# Nanobody mutations against an ArsR-type helix-turn-helix protein

The target is an HTH arsR-type domain-containing protein from Candidatus Bipolaricaulota.

Target sequence: MTVEMDRASGYTSVVERGVMELAKACSALGNAERVRIISYLLARRGSHCGQIAGALGMSSSAFSYHLRLLEEAGLVKRNRNGRLHCLSLTPALEDLLSVGVRRTLAKEGTRWTRKSNAR

Starting nanobody (binder), numbered sequentially along the chain: EVQLAESGGGLVEPGGSLRLSCAASGRVEGIGKMGWGRQAPGKQRELVATISYLGITTYVDSVKGRFTISRDNAKNTVYLQMNSLKPEDTAVYYCNAILSRFGSGSLTSWGQGTQVTVSS

A model of the two together, with the target as the first chain:
Amino acid sequence: MTVEMDRASGYTSVVERGVMELAKACSALGNAERVRIISYLLARRGSHCGQIAGALGMSSSAFSYHLRLLEEAGLVKRNRNGRLHCLSLTPALEDLLSVGVRRTLAKEGTRWTRKSNAR
Amino acid sequence: EVQLAESGGGLVEPGGSLRLSCAASGRVEGIGKMGWGRQAPGKQRELVATISYLGITTYVDSVKGRFTISRDNAKNTVYLQMNSLKPEDTAVYYCNAILSRFGSGSLTSWGQGTQVTVSS
């Protein structure tokens, strides 16, 4: 059984990588707090880390932990704008969730963004 | 708007290999699924291979085992490695990208094409 020595075809390597990336992304969505972060970002794109943590009632350390898992799974990207970190979703979410589910989560997310604007 | 630029086409003998590249530019942040289609003379365009953002691939049966699609999300670039080329693979190859509109659907974009000719 010499399956891993089939290097003549990069095909096997690419297919296995895609399966592993999908599994990682599914695992990252298997947590309610991470789904709430995703829902927030679907409702308000490009949000800063402080805005999201505050709106969701997360401590800085809990938010940092969940964000790292989302970034490692390829679901969220972080960009700096001066001293602030802007977060945005990647298209990986489309590999996992239908348009209808994403629309439903976006509606849920508006509850958190309106809460931060109530003041 | 996204612009797609294909390269790597050419003339090759049967059994040979070519590697196509397609670089996306413009508003690339929402590019999800990418892929390759081809159109042979006198025929309709057919989808050849696709790759999702996370790397899940599909191929038409006629190219399975010979063609390999891959992508580099950091460069917004998709590649098609074409091995064991046959005269039947002669066509204009077009890059395809589907733009994500999170929560609202998606848009499709096609490149200008690159010629692949397999002939002795």

All structures and effects on binding described here are computed predictions, not laboratory measurements.

1. With the starting nanobody as the template, what does mutating Glu29 to Asp in CDR1 do? Predicted binding is essentially unchanged, so the template stays. Glu29 only grazes the target's Pro91, whereas the shorter Asp forms a salt bridge with the target's Lys77. An exposed charge pair competes with water, which may explain why this one adds so little.

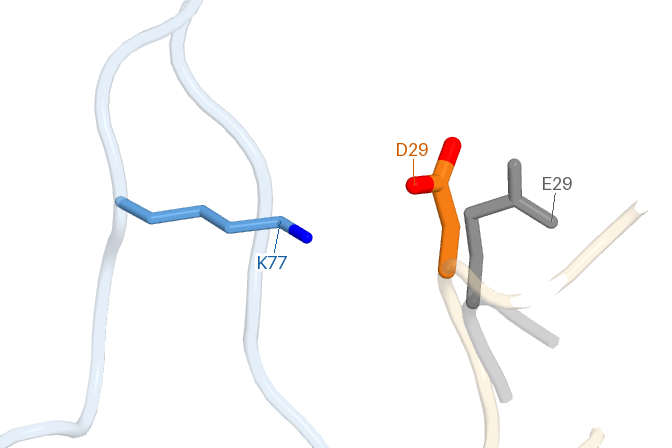
Glu29 to Asp beside the target's Lys77, with the old side chain in gray, the new one in orange and target residues in blue. Here and below, any dashes link polar atoms that lie close in one sampled model; some don't hold up in repeat predictions, and the text doesn't count them.

2. What follows from mutating Leu54 to Lys in CDR2 and Phe102 to Tyr in CDR3? The pair is predicted to weaken binding greatly and is discarded. In the template, Leu54 lies against the target's Glu21, Leu22, Ala92 and Asp95, while Phe102 rests on its Leu42, Arg45, Leu89, Thr90 and Pro91. The mutant cannot be placed reliably. Burying a charge in Leu54's partly nonpolar site is a plausible cause, though both mutations could contribute.

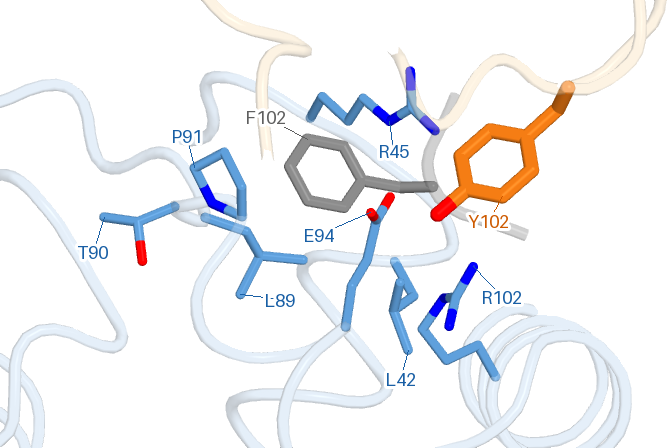
Phe102 to Tyr, overlaid on the template's pose, near the target's Leu42, Arg45, Leu89, Thr90 and Pro91.

3. How does the binder fare with Ile31 to Arg in CDR1 and Phe102 to Lys? It is a poorer predicted binder, and the template stands. Neither new side chain keeps a consistent hold on the target, the pose moves, and the binder's Ser100 loses its packing against the target's Pro91. Ile31 only brushes that proline in the template, so losing the broad aromatic surface of Phe102 is the likelier cause.

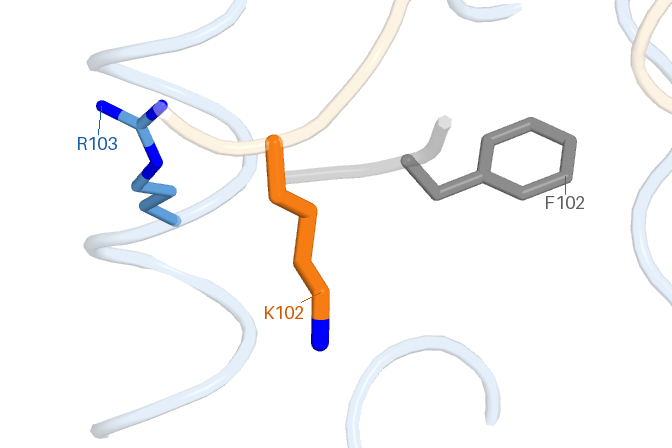
Phe102 to Lys near the target's Arg103, with the template overlaid on the new pose.

4. What is the effect of Tyr53 to Trp in CDR2? It is expected to reduce affinity and is not kept. Both rings sit against the target's Thr90, Pro91 and Ala92, where a loop runs into a helix, and the binder's Leu54 even gains a contact with the target's Leu96. The contacts do not explain the loss; the larger ring may simply fit less comfortably.

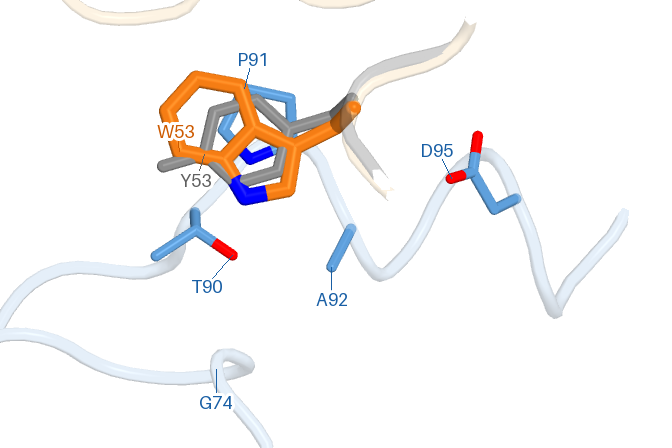
Tyr53 to Trp by the target's Thr90, Pro91 and Ala92, with the template overlaid on the new pose.

5. How does Leu54 to His compare with the template? The predictions put them about level, and Leu stays. His keeps the same target neighbors and the backbone hydrogen bond to Asp95, adding a side-chain bond to that aspartate. In CDR3, the binder's Ser104 gains a hydrogen bond to the target's Arg103, and Ser106 gains bonds to its Glu94 and Arg102. However, the binder's Tyr53 and Ser100 lose packing against the target's Thr90 and Pro91, respectively, so gains and losses may cancel.

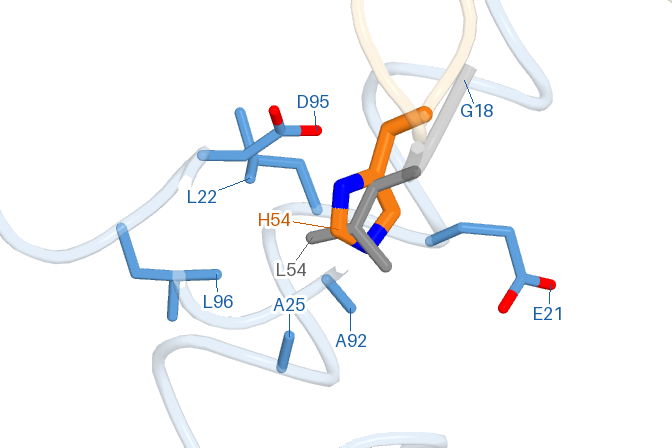
Leu54 to His among the target's Glu21, Leu22, Ala92 and Asp95.

6. What happens when CDR2 takes both Ser52 to Lys and Ile56 to Leu? This design is predicted to strengthen binding and becomes the template. Ser52's hydrogen bond to the target's Asp95 gives way to Lys lying against that acidic residue. Ile56 packs only against the target's Gly18, but Leu also reaches Val19 and Leu22 on the same helix, and the binder's Leu54 now meets the target's Leu96. Complementary charge and wider nonpolar coverage could each help.

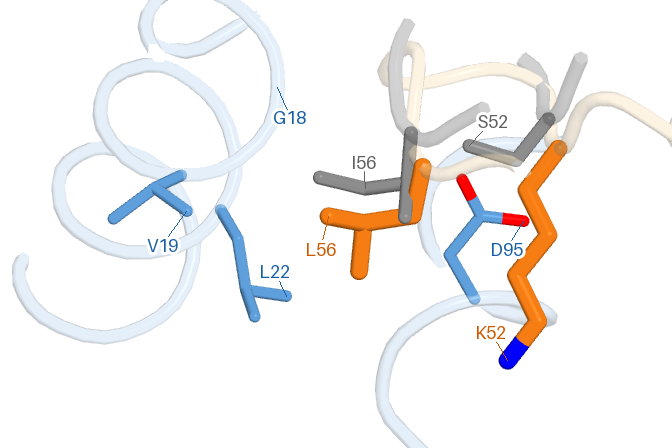
Ser52 to Lys and Ile56 to Leu with the target's Gly18, Val19, Leu22 and Asp95.

7. What comes of Tyr53 to Asp together with Ser100 to Thr in CDR3? Predicted binding is severely impaired, and neither is retained. No dependable pose emerges. In the template, Tyr53 covers the target's Thr90, Pro91 and Ala92 and bonds through its backbone to Asp95, while Ser100 hydrogen-bonds to the target's Glu94. Trading a ring for a negative charge near these acids looks more disruptive than adding a methyl group, but the mutations are not separated.

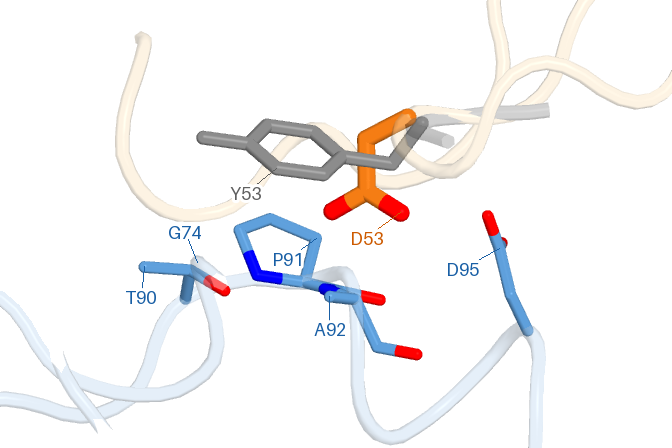
Tyr53 to Asp, overlaid on the template's pose, beside the target's Thr90, Pro91, Ala92 and Asp95.

8. Where does Tyr59 to Glu in CDR2, combined with Phe102 to Tyr, leave the binder? Expected affinity is about the same, and the template is unchanged. Position 59 goes from no stable contact to skimming the target's Tyr11. Tyr102 still packs against the target's Arg45 and Leu89, exchanging contact with Thr90 and Pro91 for a hydrogen bond to Leu89's backbone. This apparent tolerance points to Lys54 as the main problem in design 2.

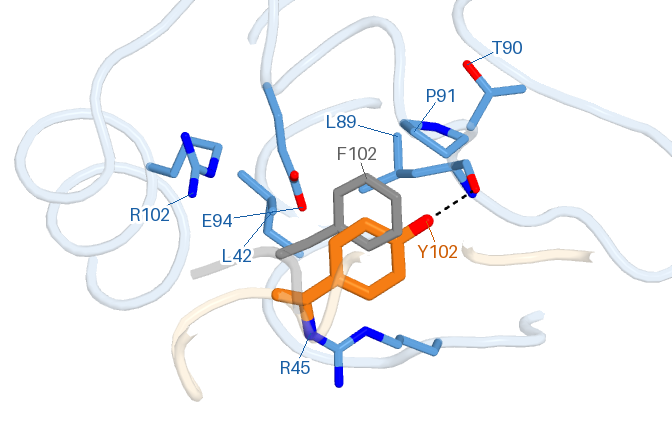
Phe102 to Tyr among the target's Arg45, Leu89, Thr90 and Pro91.

9. How do Leu54 to Tyr and Leu56 to Met work together? They make a far poorer predicted binder and are dropped. Tyr54 keeps the leucine's neighbors, but Met56 loses hold of the target's Gly18, Val19 and Leu22. The pose shifts: the binder's Tyr53 leaves the target's Thr90 and Pro91, while Phe102 picks up its Leu93 and Arg102. A bulky ring at 54 may displace the loop, or flexible Met may anchor it less well.

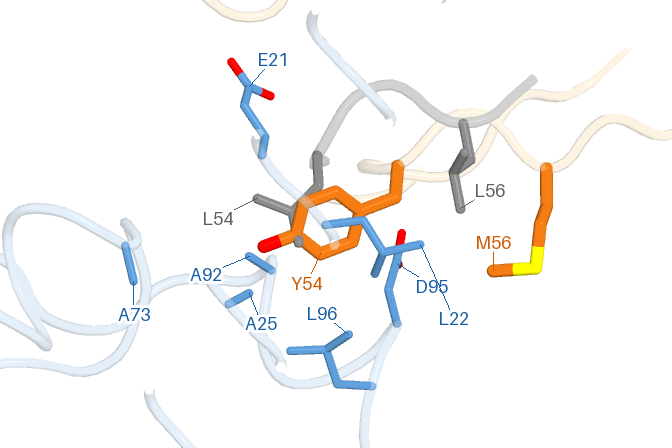
Leu54 to Tyr and Leu56 to Met near the target's Glu21, Leu22, Ala92, Asp95 and Leu96.

10. What is the result of Gly30 to Phe in CDR1 with Tyr53 to Ser? A large reduction in affinity is expected, so the template remains. Phe30, like Gly, scarcely reaches the target's Pro91. Ser53 retains the backbone bond to the target's Asp95 and contact with Ala92, but leaves Thr90 and Pro91 uncovered. The missing ring probably matters most, although replacing glycine could also strain CDR1.

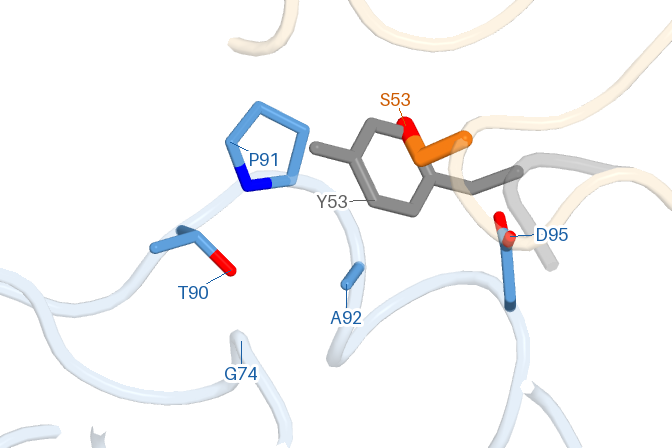
Tyr53 to Ser beside the target's Thr90, Pro91, Ala92 and Asp95.

11. What about Glu29 to Arg along with Leu54 to Ile? The combination is predicted to impair binding and is set aside. Arg29 loses the glutamate's faint contact with the target's Lys77. Ile54 still meets the target's Leu22, Ala92 and Asp95 but no longer packs against Glu21 or Leu96. Branching closer to the backbone may fill this site less well, though the charge reversal at 29 could share the blame.

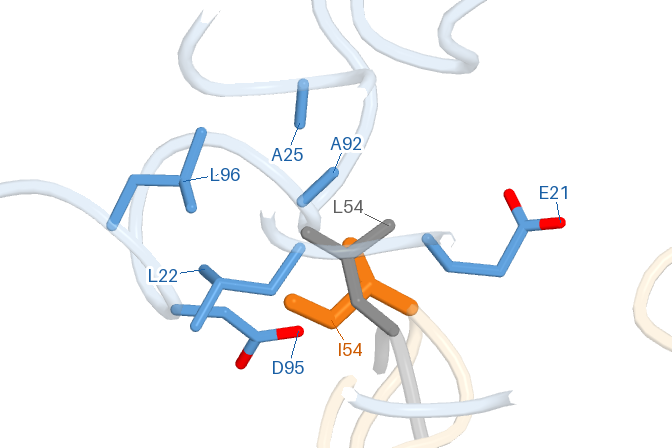
Leu54 to Ile among the target's Glu21, Leu22, Ala92, Asp95 and Leu96.

12. How does a design with Gly30 to Lys and Lys52 to Glu perform? It is far inferior by the computed score and goes no further. The prediction gives no trustworthy arrangement of the two proteins. Gly30 is peripheral in the template, whereas Lys52 lies against the target's Asp95, so repulsion between Glu52 and that aspartate is a reasonable, though unconfirmed, explanation.

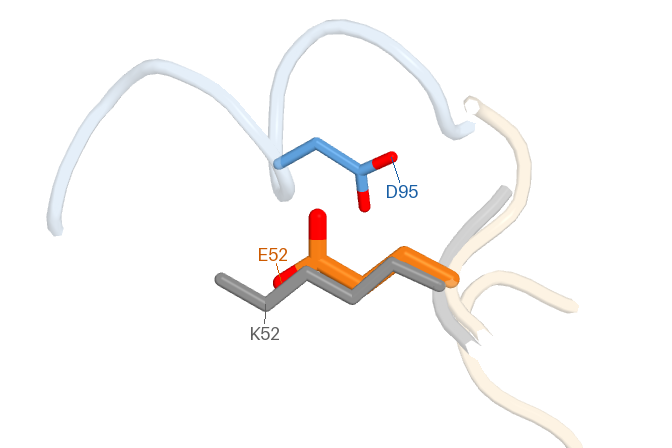
Lys52 to Glu, overlaid on the template's pose, next to the target's Asp95.

13. What does Gly30 to Glu do alone? It leaves predicted binding much as it is, and Gly stays. Either residue makes only glancing contact with the target's Pro91. The position evidently has room for a side chain, which supports attributing the losses in designs 10 and 12 mainly to positions 53 and 52.

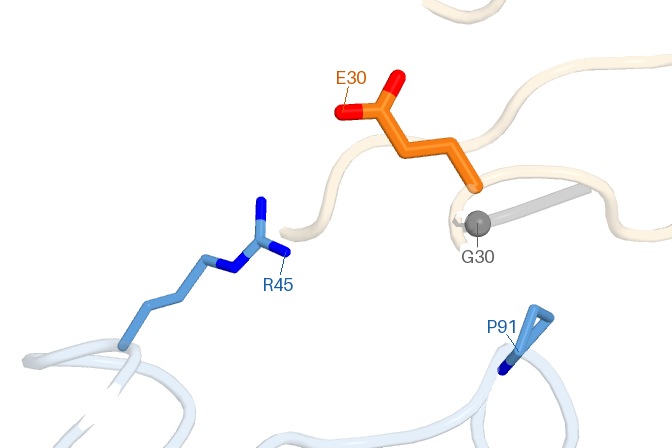
Gly30 to Glu near the target's Arg45 and Pro91.

14. What happens with Glu29 to Pro and Ile31 to Val, both in CDR1? The pair is expected to enhance affinity, giving a new template. Pro29 has no lasting target contact, and Val31, like Ile, just skims the target's Pro91. Elsewhere, the binder's Phe102 gains backbone hydrogen bonds with the target's Glu94 and Arg102, while Leu54 loses contact with the target's Leu96. The benefit seems indirect, perhaps through a reshaped CDR1 helping CDR3 settle, and cannot be assigned to either mutation alone.

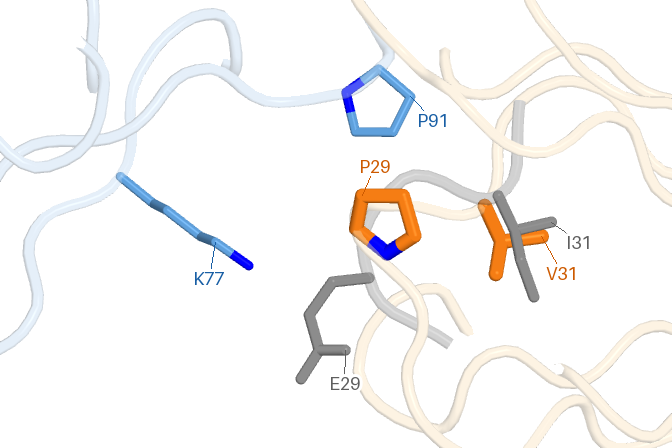
Glu29 to Pro and Ile31 to Val with the target's Lys77 and Pro91.

15. What is the effect of Gly103 to Val in CDR3? It is predicted to improve binding and is carried into the template. Glycine has only marginal contact with the target's Leu42, Arg102 and Arg103. Valine packs against the target's helical Arg103 and makes a backbone hydrogen bond with it. Arginine's long stem offers a nonpolar surface, and valine may also steady the loop by limiting backbone motion.

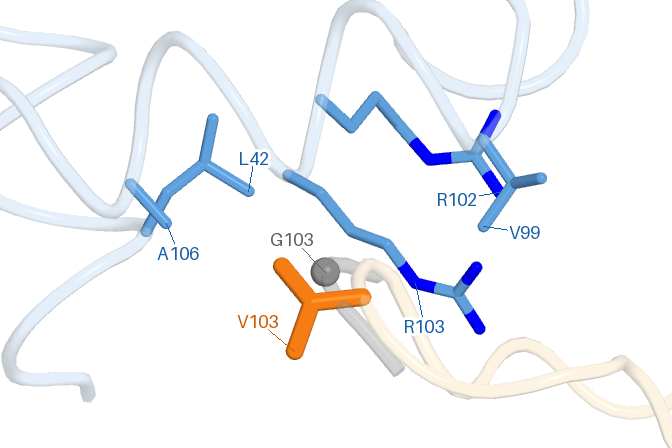
Gly103 to Val near the target's Leu42, Val99, Arg102 and Arg103.

16. How does the binder respond to Pro29 to Asp with Lys52 to Ser? Binding is predicted to weaken, so both are rejected. Asp29 forms the salt bridge to the target's Lys77 seen in design 1, and Ser52 regains its hydrogen bond to the target's Asp95. These polar contacts apparently fail to make up for losing the lysine's packing and charge, the proline's rigidity, or both.

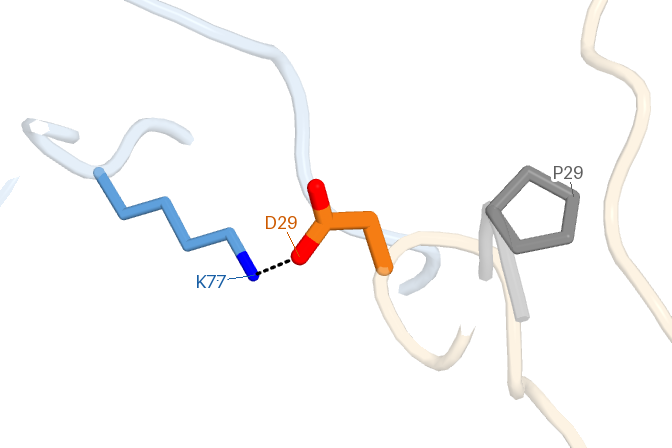
Pro29 to Asp beside the target's Lys77.

17. What do Gly30 to Met and Val103 to Ile bring? The result is a roughly equal predicted binder, and the template holds. Met30 remains at the fringe of the target's Pro91. Ile103 preserves valine's interactions with the target's Arg103 and also lies against Arg102. Either branched side chain seems to suit this spot, with no evident reward for extra size.

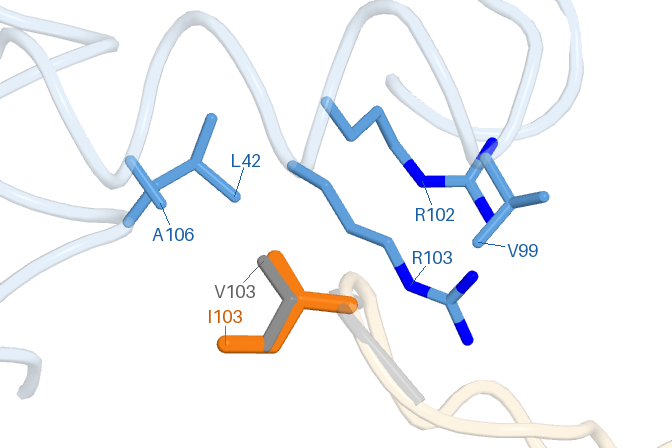
Val103 to Ile near the target's Val99, Arg102 and Arg103.

18. What follows when Lys52 to Ser is paired with Ser106 to Asp in CDR3? Expected affinity falls, and the design is not adopted. Ser52 again hydrogen-bonds to the target's Asp95 in place of the lysine's packing. Position 106, previously without a regular contact, now brings a negative charge close to the target's Glu94. That repulsion may hurt, but the parallel with design 16 suggests that Lys52 itself is useful.

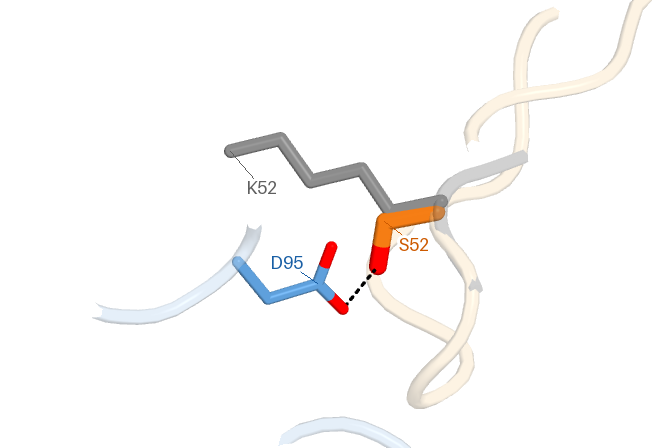
Lys52 to Ser next to the target's Asp95.

19. How does Leu54 to Asn fare? It is predicted to weaken binding drastically, and Leu is retained. The mutant has no credible pose, whereas Leu54 nestles between two target helices, against Glu21 and Leu22 on one and Ala92 and Asp95 on the other. Asn has a similar outline but is smaller and more polar. Since His is tolerated in design 5, the likely problem is polarity without enough packing surface.

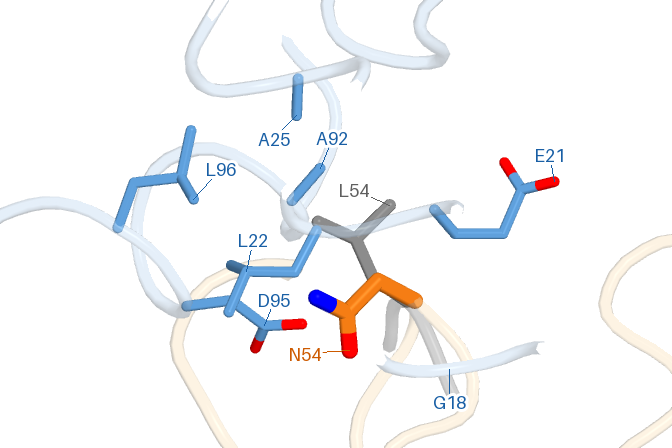
Leu54 to Asn, overlaid on the template's pose, among the target's Glu21, Leu22, Ala92 and Asp95.

The best overall is design 15, a far better predicted binder than the starting nanobody, with a confidently modelled interface. It carries Glu29 to Pro, Ile31 to Val, Ser52 to Lys, Ile56 to Leu and Gly103 to Val.

Final sequence: EVQLAESGGGLVEPGGSLRLSCAASGRVPGVGKMGWGRQAPGKQRELVATIKYLGLTTYVDSVKGRFTISRDNAKNTVYLQMNSLKPEDTAVYYCNAILSRFVSGSLTSWGQGTQVTVSS

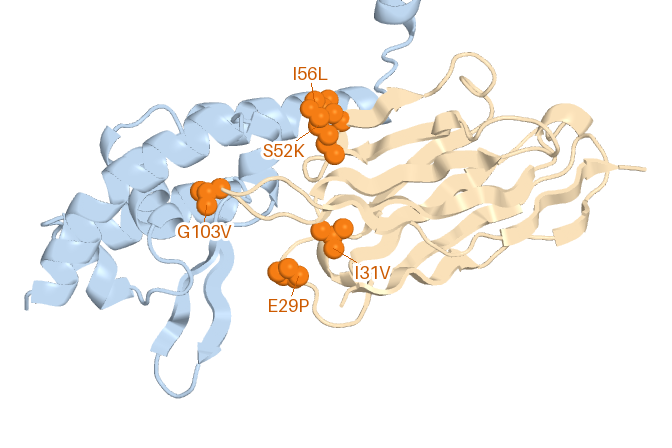
The final complex, with the target in pale blue, the binder in pale orange and side chains that differ from the start as orange spheres.

The predictions favor a binder that grips the target's stretch from Leu89 to Asp95 with both CDR2 and CDR3. In CDR2, they favor Tyr53 over the target's Thr90, Pro91 and Ala92, and Leu54 between its Leu22 and Ala92, with both backbones bonding to Asp95. His is a workable alternative at 54. Lys52 against the target's Asp95 and Leu56 along its Gly18, Val19 and Leu22 are favored as a pair.

In CDR3, the preference is for an aromatic ring at 102, Phe or apparently Tyr, against the target's Arg45 and Leu89, and for Val or Ile at 103 against its Arg103. The side chain of the binder's Ser100 and the backbones of Arg101 and Phe102 supply hydrogen bonds to the target's Glu94. CDR1 contributes little direct contact, though Pro29 with Val31 appears to help indirectly.

The predictions argue against Trp at 53 and Asn at 54. With less certainty, because these mutations come in pairs, they also disfavor small residues at 53, Lys, Tyr or Ile at 54, Met at 56, Lys at 102, and acidic side chains near the target's Glu94 and Asp95. An added hydrogen bond or salt bridge is not enough by itself: well-fitted packing and compatible charge appear to matter more.